A glutamate projects from a helix of our target, a DUF2383 domain-containing protein from Methanosarcina, where an acidic patch meets a strip of leucines. The binder is an antibody Fv. All structures and binding effects here are computed, and none of these antibodies has been made or assayed.

Target sequence: MTEDMDRIALEGQIKNIQTLIELDEEDIKGYTEDLATQNITEGPHYDETMEIIREKKIHLGELYKKLEILKDETLSSKERILRSLRVC

Starting design: VH: EVQLVESGGGLVQPGGSLRLSCVASGLRYSSYIQSWVRQAPGKGLEWVSAITGVSGKAYYSDSVKGRFTISRDSSMNTLYLQMDSLRVEDTAVYFCARYVHRVRPSSSSSAYYFDYWGQGTLVTVSS VL: QSVVTQPPSVSAAPGQKVTISCSGGSFNLLLSSVSWYQQLPGTAPKLLIYDDDERPSGIPDRFSGSKSGTSATLDITGLQTGDEADYYCGTGPNGLTFGVFGGGTKLTVL

Numbering runs sequentially along each chain rather than by an antibody scheme. Binder residues carry VH or VL; the others, such as that glutamate, Glu26, are the target's. Each candidate is built on, and compared with, the best design so far, the incumbent.

## Candidate 1

Problem: VH Thr52 packs against Glu26, VH Tyr99 grazes Leu23, and VH Ser110 hydrogen-bonds to His59. What do VH T52K, Y99R and S110N do?

Solution: Predicted affinity decreases sharply, and no reliable pose emerges. Lysine might seem suited to Glu26, but its length may crowd the interface. Any of the three substitutions could be responsible.

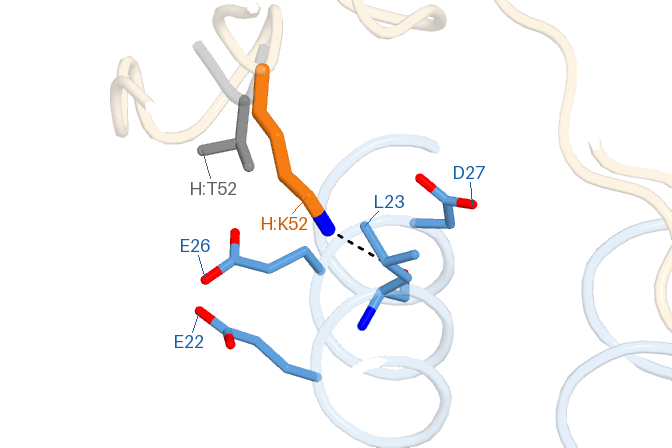
VH T52K near Glu22, Leu23, Glu26 and Asp27, with the old side chain gray, the new one orange and target residues blue. In every panel, a dashed line is a polar contact in that particular model; a bond that most other predictions lack is treated as absent in the text.

## Candidate 2

Problem: VH Ser30 hydrogen-bonds to Asp34, and VL Leu30 rests on Leu85. How do VH S30K and VL L30D fare?

Solution: They decrease predicted affinity and leave the pose uncertain. Lysine may not reproduce serine's short hydrogen bond, and aspartate is a poor partner for leucine.

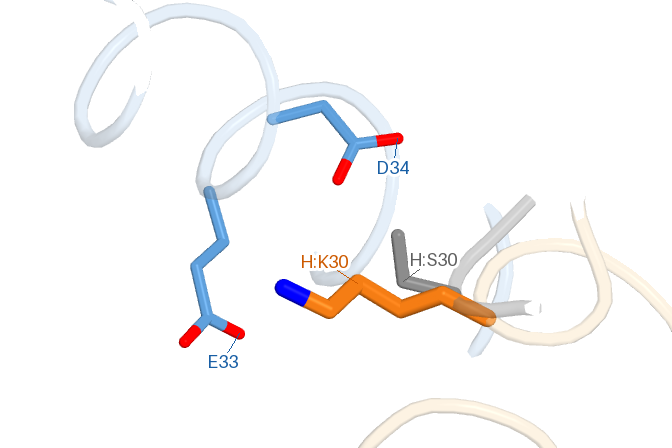
VH S30K near Glu33 and Asp34.

## Candidate 3

Problem: VH Arg102 brushes Lys56, VH Arg104 has no stable contact, and VH Ser110 bonds to His59. What follows from VH R102I, R104K and S110F?

Solution: Predicted affinity decreases, with no dependable pose to inspect. Phenylalanine cannot supply serine's hydrogen bond and may be too bulky here.

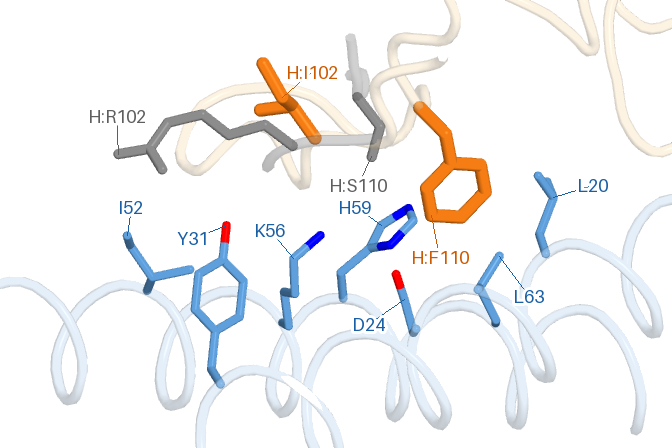
VH S110F and R102I, laid onto the earlier pose, near Leu20, Lys56 and His59.

## Candidate 4

Problem: VH Val103 packs on Glu55 and His59, VL Pro93 on Thr19 and Leu20, and VL Phe98 on Leu23. What happens with VH V103A plus VL P93L and F98L?

Solution: Predicted affinity increases, and this becomes the incumbent. VL Leu93 adds Asn16 to proline's contacts, VL Leu98 keeps Leu23, and VH Ala103 retains only His59. VH Tyr59 gains Leu23, while VL Leu30 loses Leu85. Flexible leucines may fit the nonpolar strip better, though no substitution is tested alone.

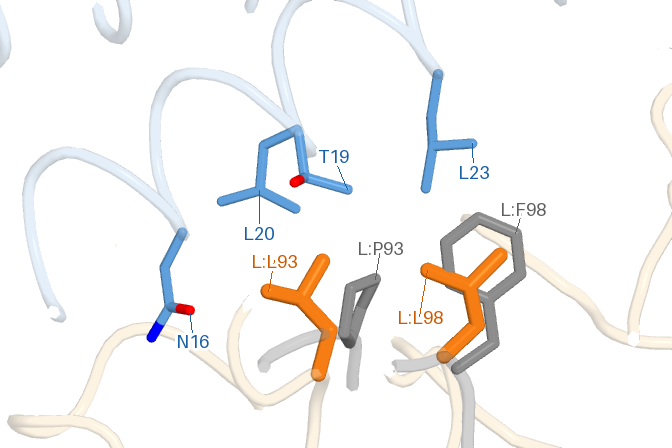
VL P93L and F98L beside Asn16, Thr19, Leu20 and Leu23.

## Candidate 5

Problem: VH Ser55 bonds to Glu26, VH Ser110 bonds to His59, and VL Asn94 now only skims Asn16. What about VH S55H and S110G with VL N94S?

Solution: Predicted affinity holds about level, so the incumbent stays. VH His55 keeps the Glu26 bond and reaches Lys29, while VH Gly110 and VL Ser94 merely graze their partners. The His59 bond looks dispensable, unless gains elsewhere mask its loss.

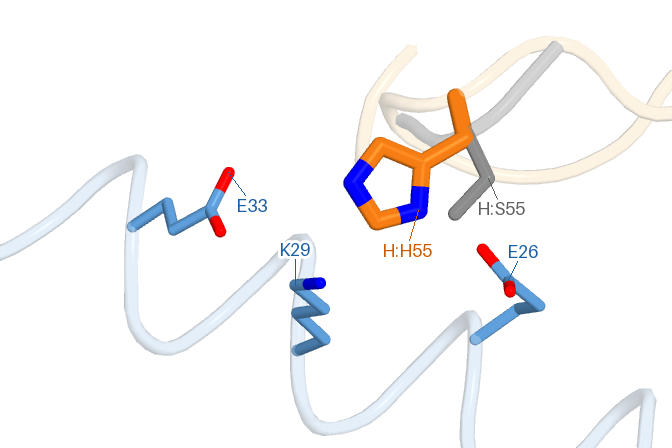
VH S55H near Glu26, Lys29 and Glu33.

## Candidate 6

Problem: VH Ser110 bonds to His59, VL Leu29 has no lasting contact, and the VL Gly95 backbone bonds to Asn16 and Thr19. Where do VH S110R and VL L29S and G95A lead?

Solution: To a steep decrease in predicted affinity, without a trustworthy pose. Alanine may distort the backbone turn that glycine allows. Also, every enlargement of VH Ser110 so far accompanies an uncertain pose, suggesting limited room.

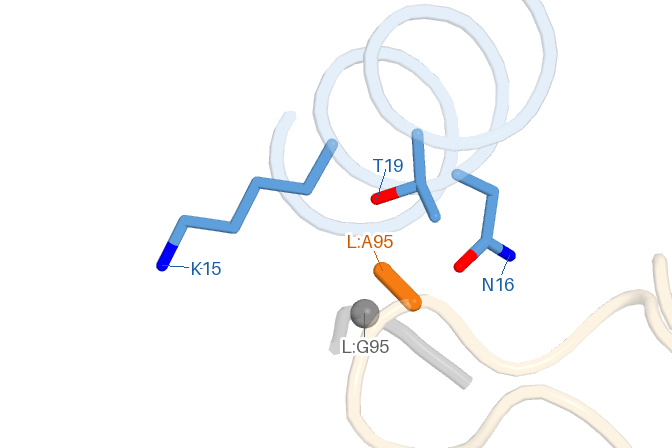
VL G95A beside Lys15, Asn16 and Thr19.

## Candidate 7

Problem: VH Val54 lies against Gly30; VH Ser107 and VL Thr97 make no regular contact. What is the effect of VH V54E and S107G with VL T97S?

Solution: Predicted affinity decreases. VH Glu54 loses the contact, VH Gly107 grazes Lys66 and Val87, and VL Gly95 loses its Thr19 bond. Valine can cover the flat spot at a glycine, whereas glutamate is probably repelled by nearby Asp27 and Asp34.

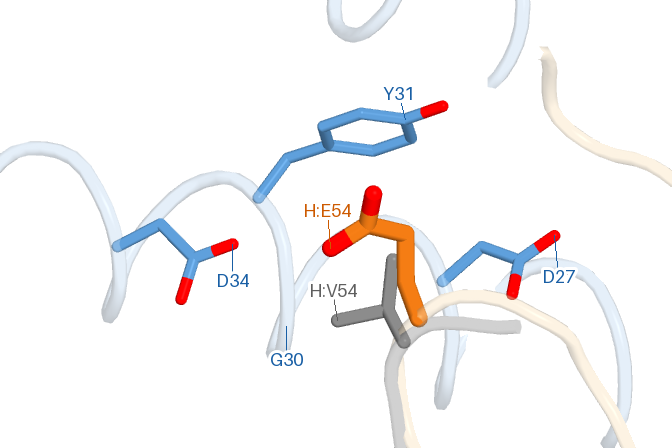
VH V54E near Asp27, Gly30 and Asp34, with the old binder laid onto the new pose.

## Candidate 8

Problem: VH Arg104, Pro105 and Ser107 all lack steady target contacts. What comes of VH R104F, P105L and S107G?

Solution: Little changes in predicted affinity, and the incumbent remains. None of the new residues engages the target, although VL Leu30 regains Leu85. Nonpolar bulk presumably offers little without a surface to cover.

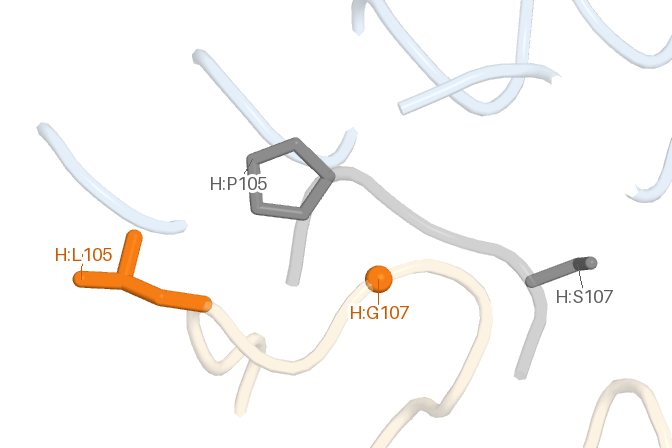
VH P105L and S107G, with the old binder laid onto the new pose and no target residue close enough to draw.

## Candidate 9

Problem: VH Ser55 bonds to Glu26, VH Arg102 has no persistent contact, and VL Leu31 packs on Gln13. How does the design respond to VH S55T and R102P with VL L31F?

Solution: With an increase in predicted affinity, making a new incumbent. VH Thr55 keeps the Glu26 bond and adds packing and a backbone bond. VL Phe31 spans Gln13, Ile81 and Leu85, plausibly burying more nonpolar surface. VH Pro102 touches nothing but may reshape its loop: VH Arg104 now forms a salt bridge with Glu55, and VH Pro105 meets His59 as VH Ser110 releases it.

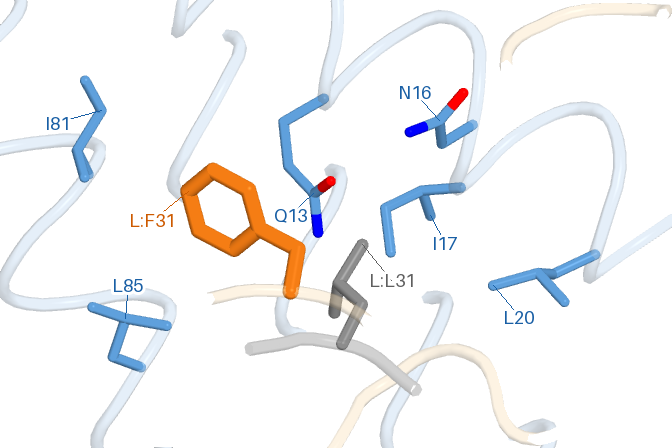
VL L31F among Gln13, Leu20, Ile81 and Leu85.

## Candidate 10

Problem: VH Ile33 packs on Leu23, VH Thr52 both packs on and bonds to Glu26, and VL Leu30 touches Leu85. What do VH I33V and T52R with VL L30F bring?

Solution: A large decrease in predicted affinity. The pose shifts: VH Arg52 pairs with Asp27 but approaches the like-charged Lys56, VH Val33 loses Leu23, and VL Phe30 keeps Leu85. VH Thr55 loses a Glu26 bond and VH Lys57 its Glu22 salt bridge. One new ion pair apparently cannot repay this disruption.

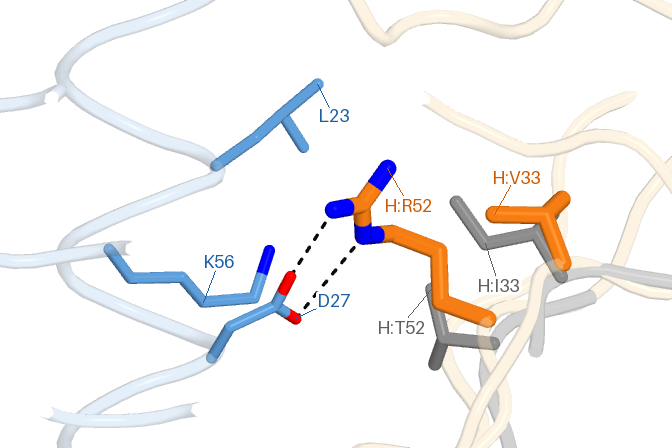
VH T52R and I33V near Leu23, Asp27 and Lys56, with the old binder laid onto the new pose.

## Candidate 11

Problem: VH Thr52 holds Glu26, VH Tyr59 bonds to Glu22 and packs on Leu23, and VL Leu30 meets Leu85. What results from VH T52H and Y59I with VL L30F?

Solution: Predicted affinity again decreases steeply. In a shifted pose, VH His52 packs on Glu26 but bonds to Asp27, VH Ile59 loses both of tyrosine's partners, and VL Phe30 stays on Leu85. All three larger replacements for VH Thr52 accompany heavy losses, suggesting a snug site, though each comes with other substitutions.

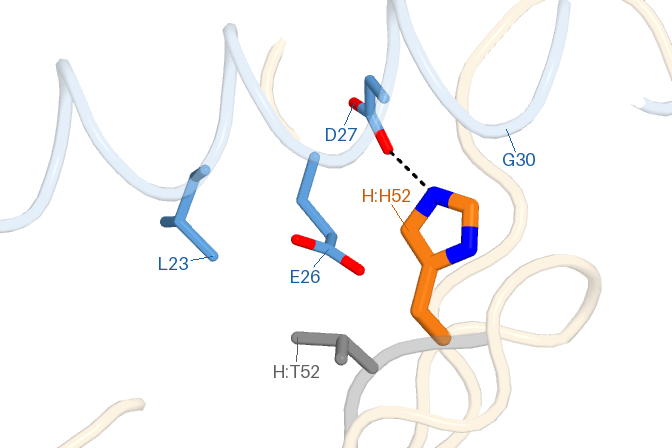
VH T52H near Leu23, Glu26 and Asp27.

## Candidate 12

Problem: VH Ser30 bonds to Asp34, VH Val54 covers Lys29 and Gly30, and VL Leu93 covers Asn16, Thr19 and Leu20. How do VH S30I and V54I with VL L93T compare?

Solution: The decrease in predicted affinity is large. VH Ile30 touches Asp34 without a hydrogen bond, VL Thr93 reaches only Leu20, and VL Gly95 loses its Thr19 bond. VH Ile54 contacts Glu26, Gly30 and Glu33. Covering a carboxylate with hydrocarbon and thinning the VL packing are both plausible costs.

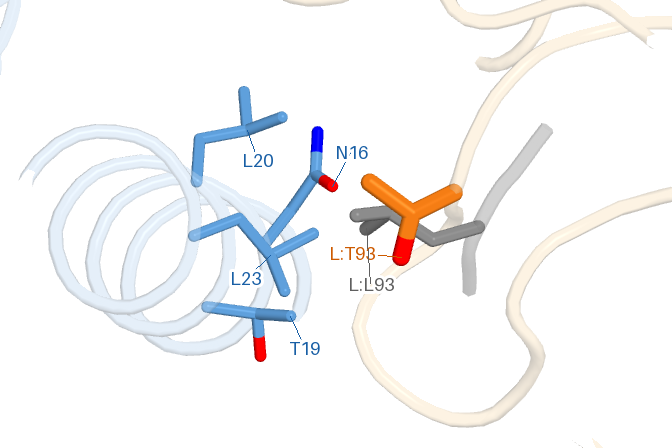
VL L93T beside Asn16, Thr19 and Leu20.

## Candidate 13

Problem: VH Ser107 has no settled contact, and VL Leu96 just brushes Thr19. What do VH S107R and VL L96D change?

Solution: Predicted affinity increases, and this candidate takes over as incumbent. VL Asp96 forms a salt bridge with Lys15, a likely contributor, since a poorly buried leucine gives way to a complementary charge. VH Arg107 makes no steady contact. Elsewhere, VH Tyr29 gains Tyr31, His45 and Thr49.

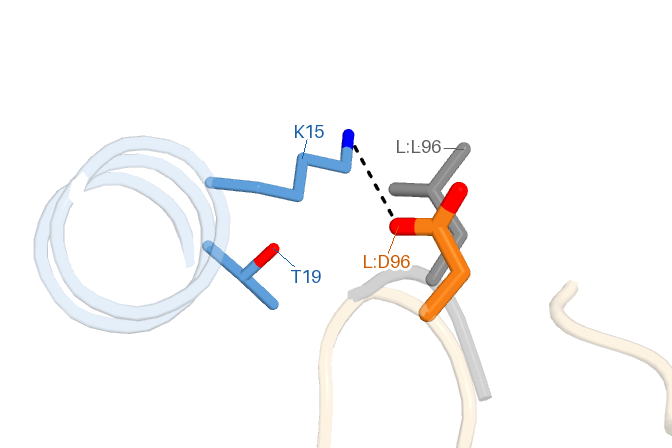
VL L96D near Lys15 and Thr19.

## Candidate 14

Problem: VH Ala103 packs on Ile52 and Glu55, VH Arg107 is unengaged, and VH Ser109 bonds to Lys66 and, through a backbone bond, to His59. What follows VH A103Y, R107T and S109M?

Solution: Predicted affinity decreases. VH Tyr103 keeps alanine's partners, VH Thr107 touches nothing, and VH Met109 loses serine's contacts. VH Arg104 gives up packing on Glu55 and Ile58 and a salt bridge with Glu62. The missing hydroxyl and added bulk may unseat the loop.

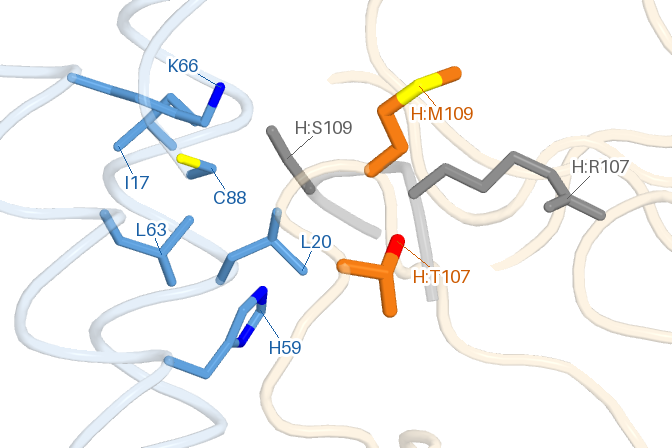
VH S109M and R107T near His59, Leu63 and Lys66.

## Candidate 15

Problem: VH Tyr99 and Ser106 have no consistent contact, and VL Asn94 skims Asn16. Do VH Y99N and S106G with VL N94Y matter?

Solution: They decrease predicted affinity. The new residues' own contacts are essentially unchanged and do not explain why. However, VH Ala103 leaves Ile52 and VH Arg104 loses packing on Glu55 and Ile58, hinting at an indirect effect on the loop.

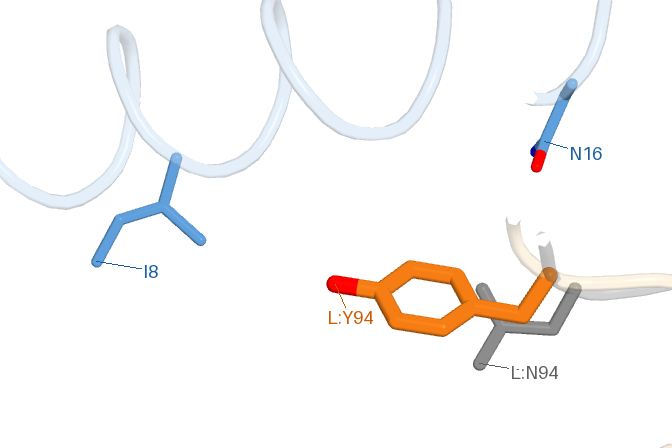
VL N94Y near Ile8 and Asn16.

## Candidate 16

Problem: VH Ile33 packs on Leu23, while VH Tyr99 makes no steady contact. What happens with VH I33L and Y99N?

Solution: Predicted affinity decreases. VH Leu33 keeps Leu23, yet VH Ala103 and Arg104 lose the same packing as in candidate 15, and VH His101 again gains Leu23 and Asp27. Since both candidates carry VH Y99N, the tyrosine may support the loop from within.

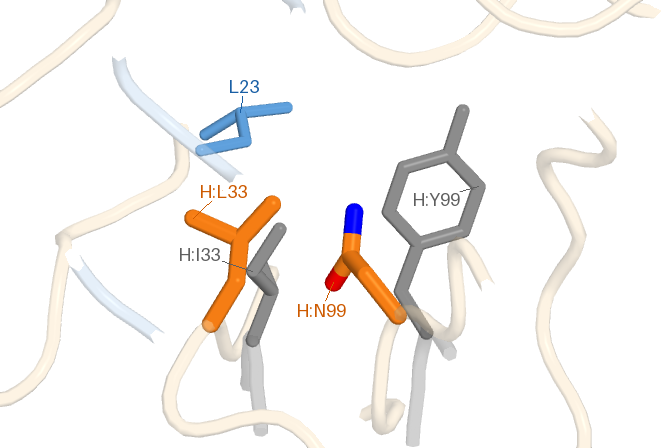
VH I33L and Y99N near Leu23.

## What the target wants

Candidate 13 is the best overall, with a confidently modelled interface and far higher predicted affinity than the start. It carries VH S55T, R102P, V103A and S107R, and VL L31F, P93L, L96D and F98L.

Final design: VH: EVQLVESGGGLVQPGGSLRLSCVASGLRYSSYIQSWVRQAPGKGLEWVSAITGVTGKAYYSDSVKGRFTISRDSSMNTLYLQMDSLRVEDTAVYFCARYVHPARPSRSSSAYYFDYWGQGTLVTVSS VL: QSVVTQPPSVSAAPGQKVTISCSGGSFNLLFSSVSWYQQLPGTAPKLLIYDDDERPSGIPDRFSGSKSGTSATLDITGLQTGDEADYYCGTGLNGDTLGVFGGGTKLTVL

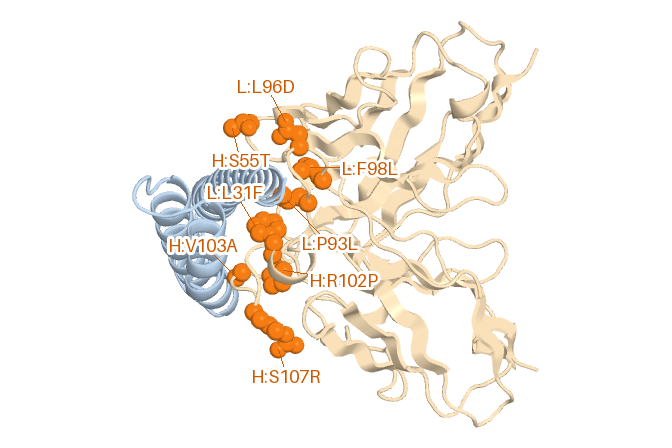
The final complex, with the target pale blue, the binder pale orange and side chains that differ from the start as orange spheres.

Substitutions come in groups, so single-position preferences are inferences. On the acidic patch, the predictions favor small hydroxyl side chains: VH Thr52 and Thr55 at Glu26, and VH Ser30 at Asp34. Around Leu20, Leu23 and Leu85 they favor nonpolar packing from VH Ile33 and Tyr112 and VL Leu30, Phe31 and Leu93.

At the rim they favor matched partners: VH Lys57 and Tyr59 for Glu22, VH Arg104 for Glu55 and Glu62, VH Ser109 for Lys66, and VL Asp96 for Lys15. VL Gly95 and VH Tyr99 appear worth keeping for loop shape.

The predictions disfavor enlarging VH Thr52 or Ser110, placing an acid at VH 54 or VL 30, and giving up the hydroxyls that meet Glu22, Asp34 and Lys66. Added charge looks most useful where it reaches a partner without displacing existing contacts.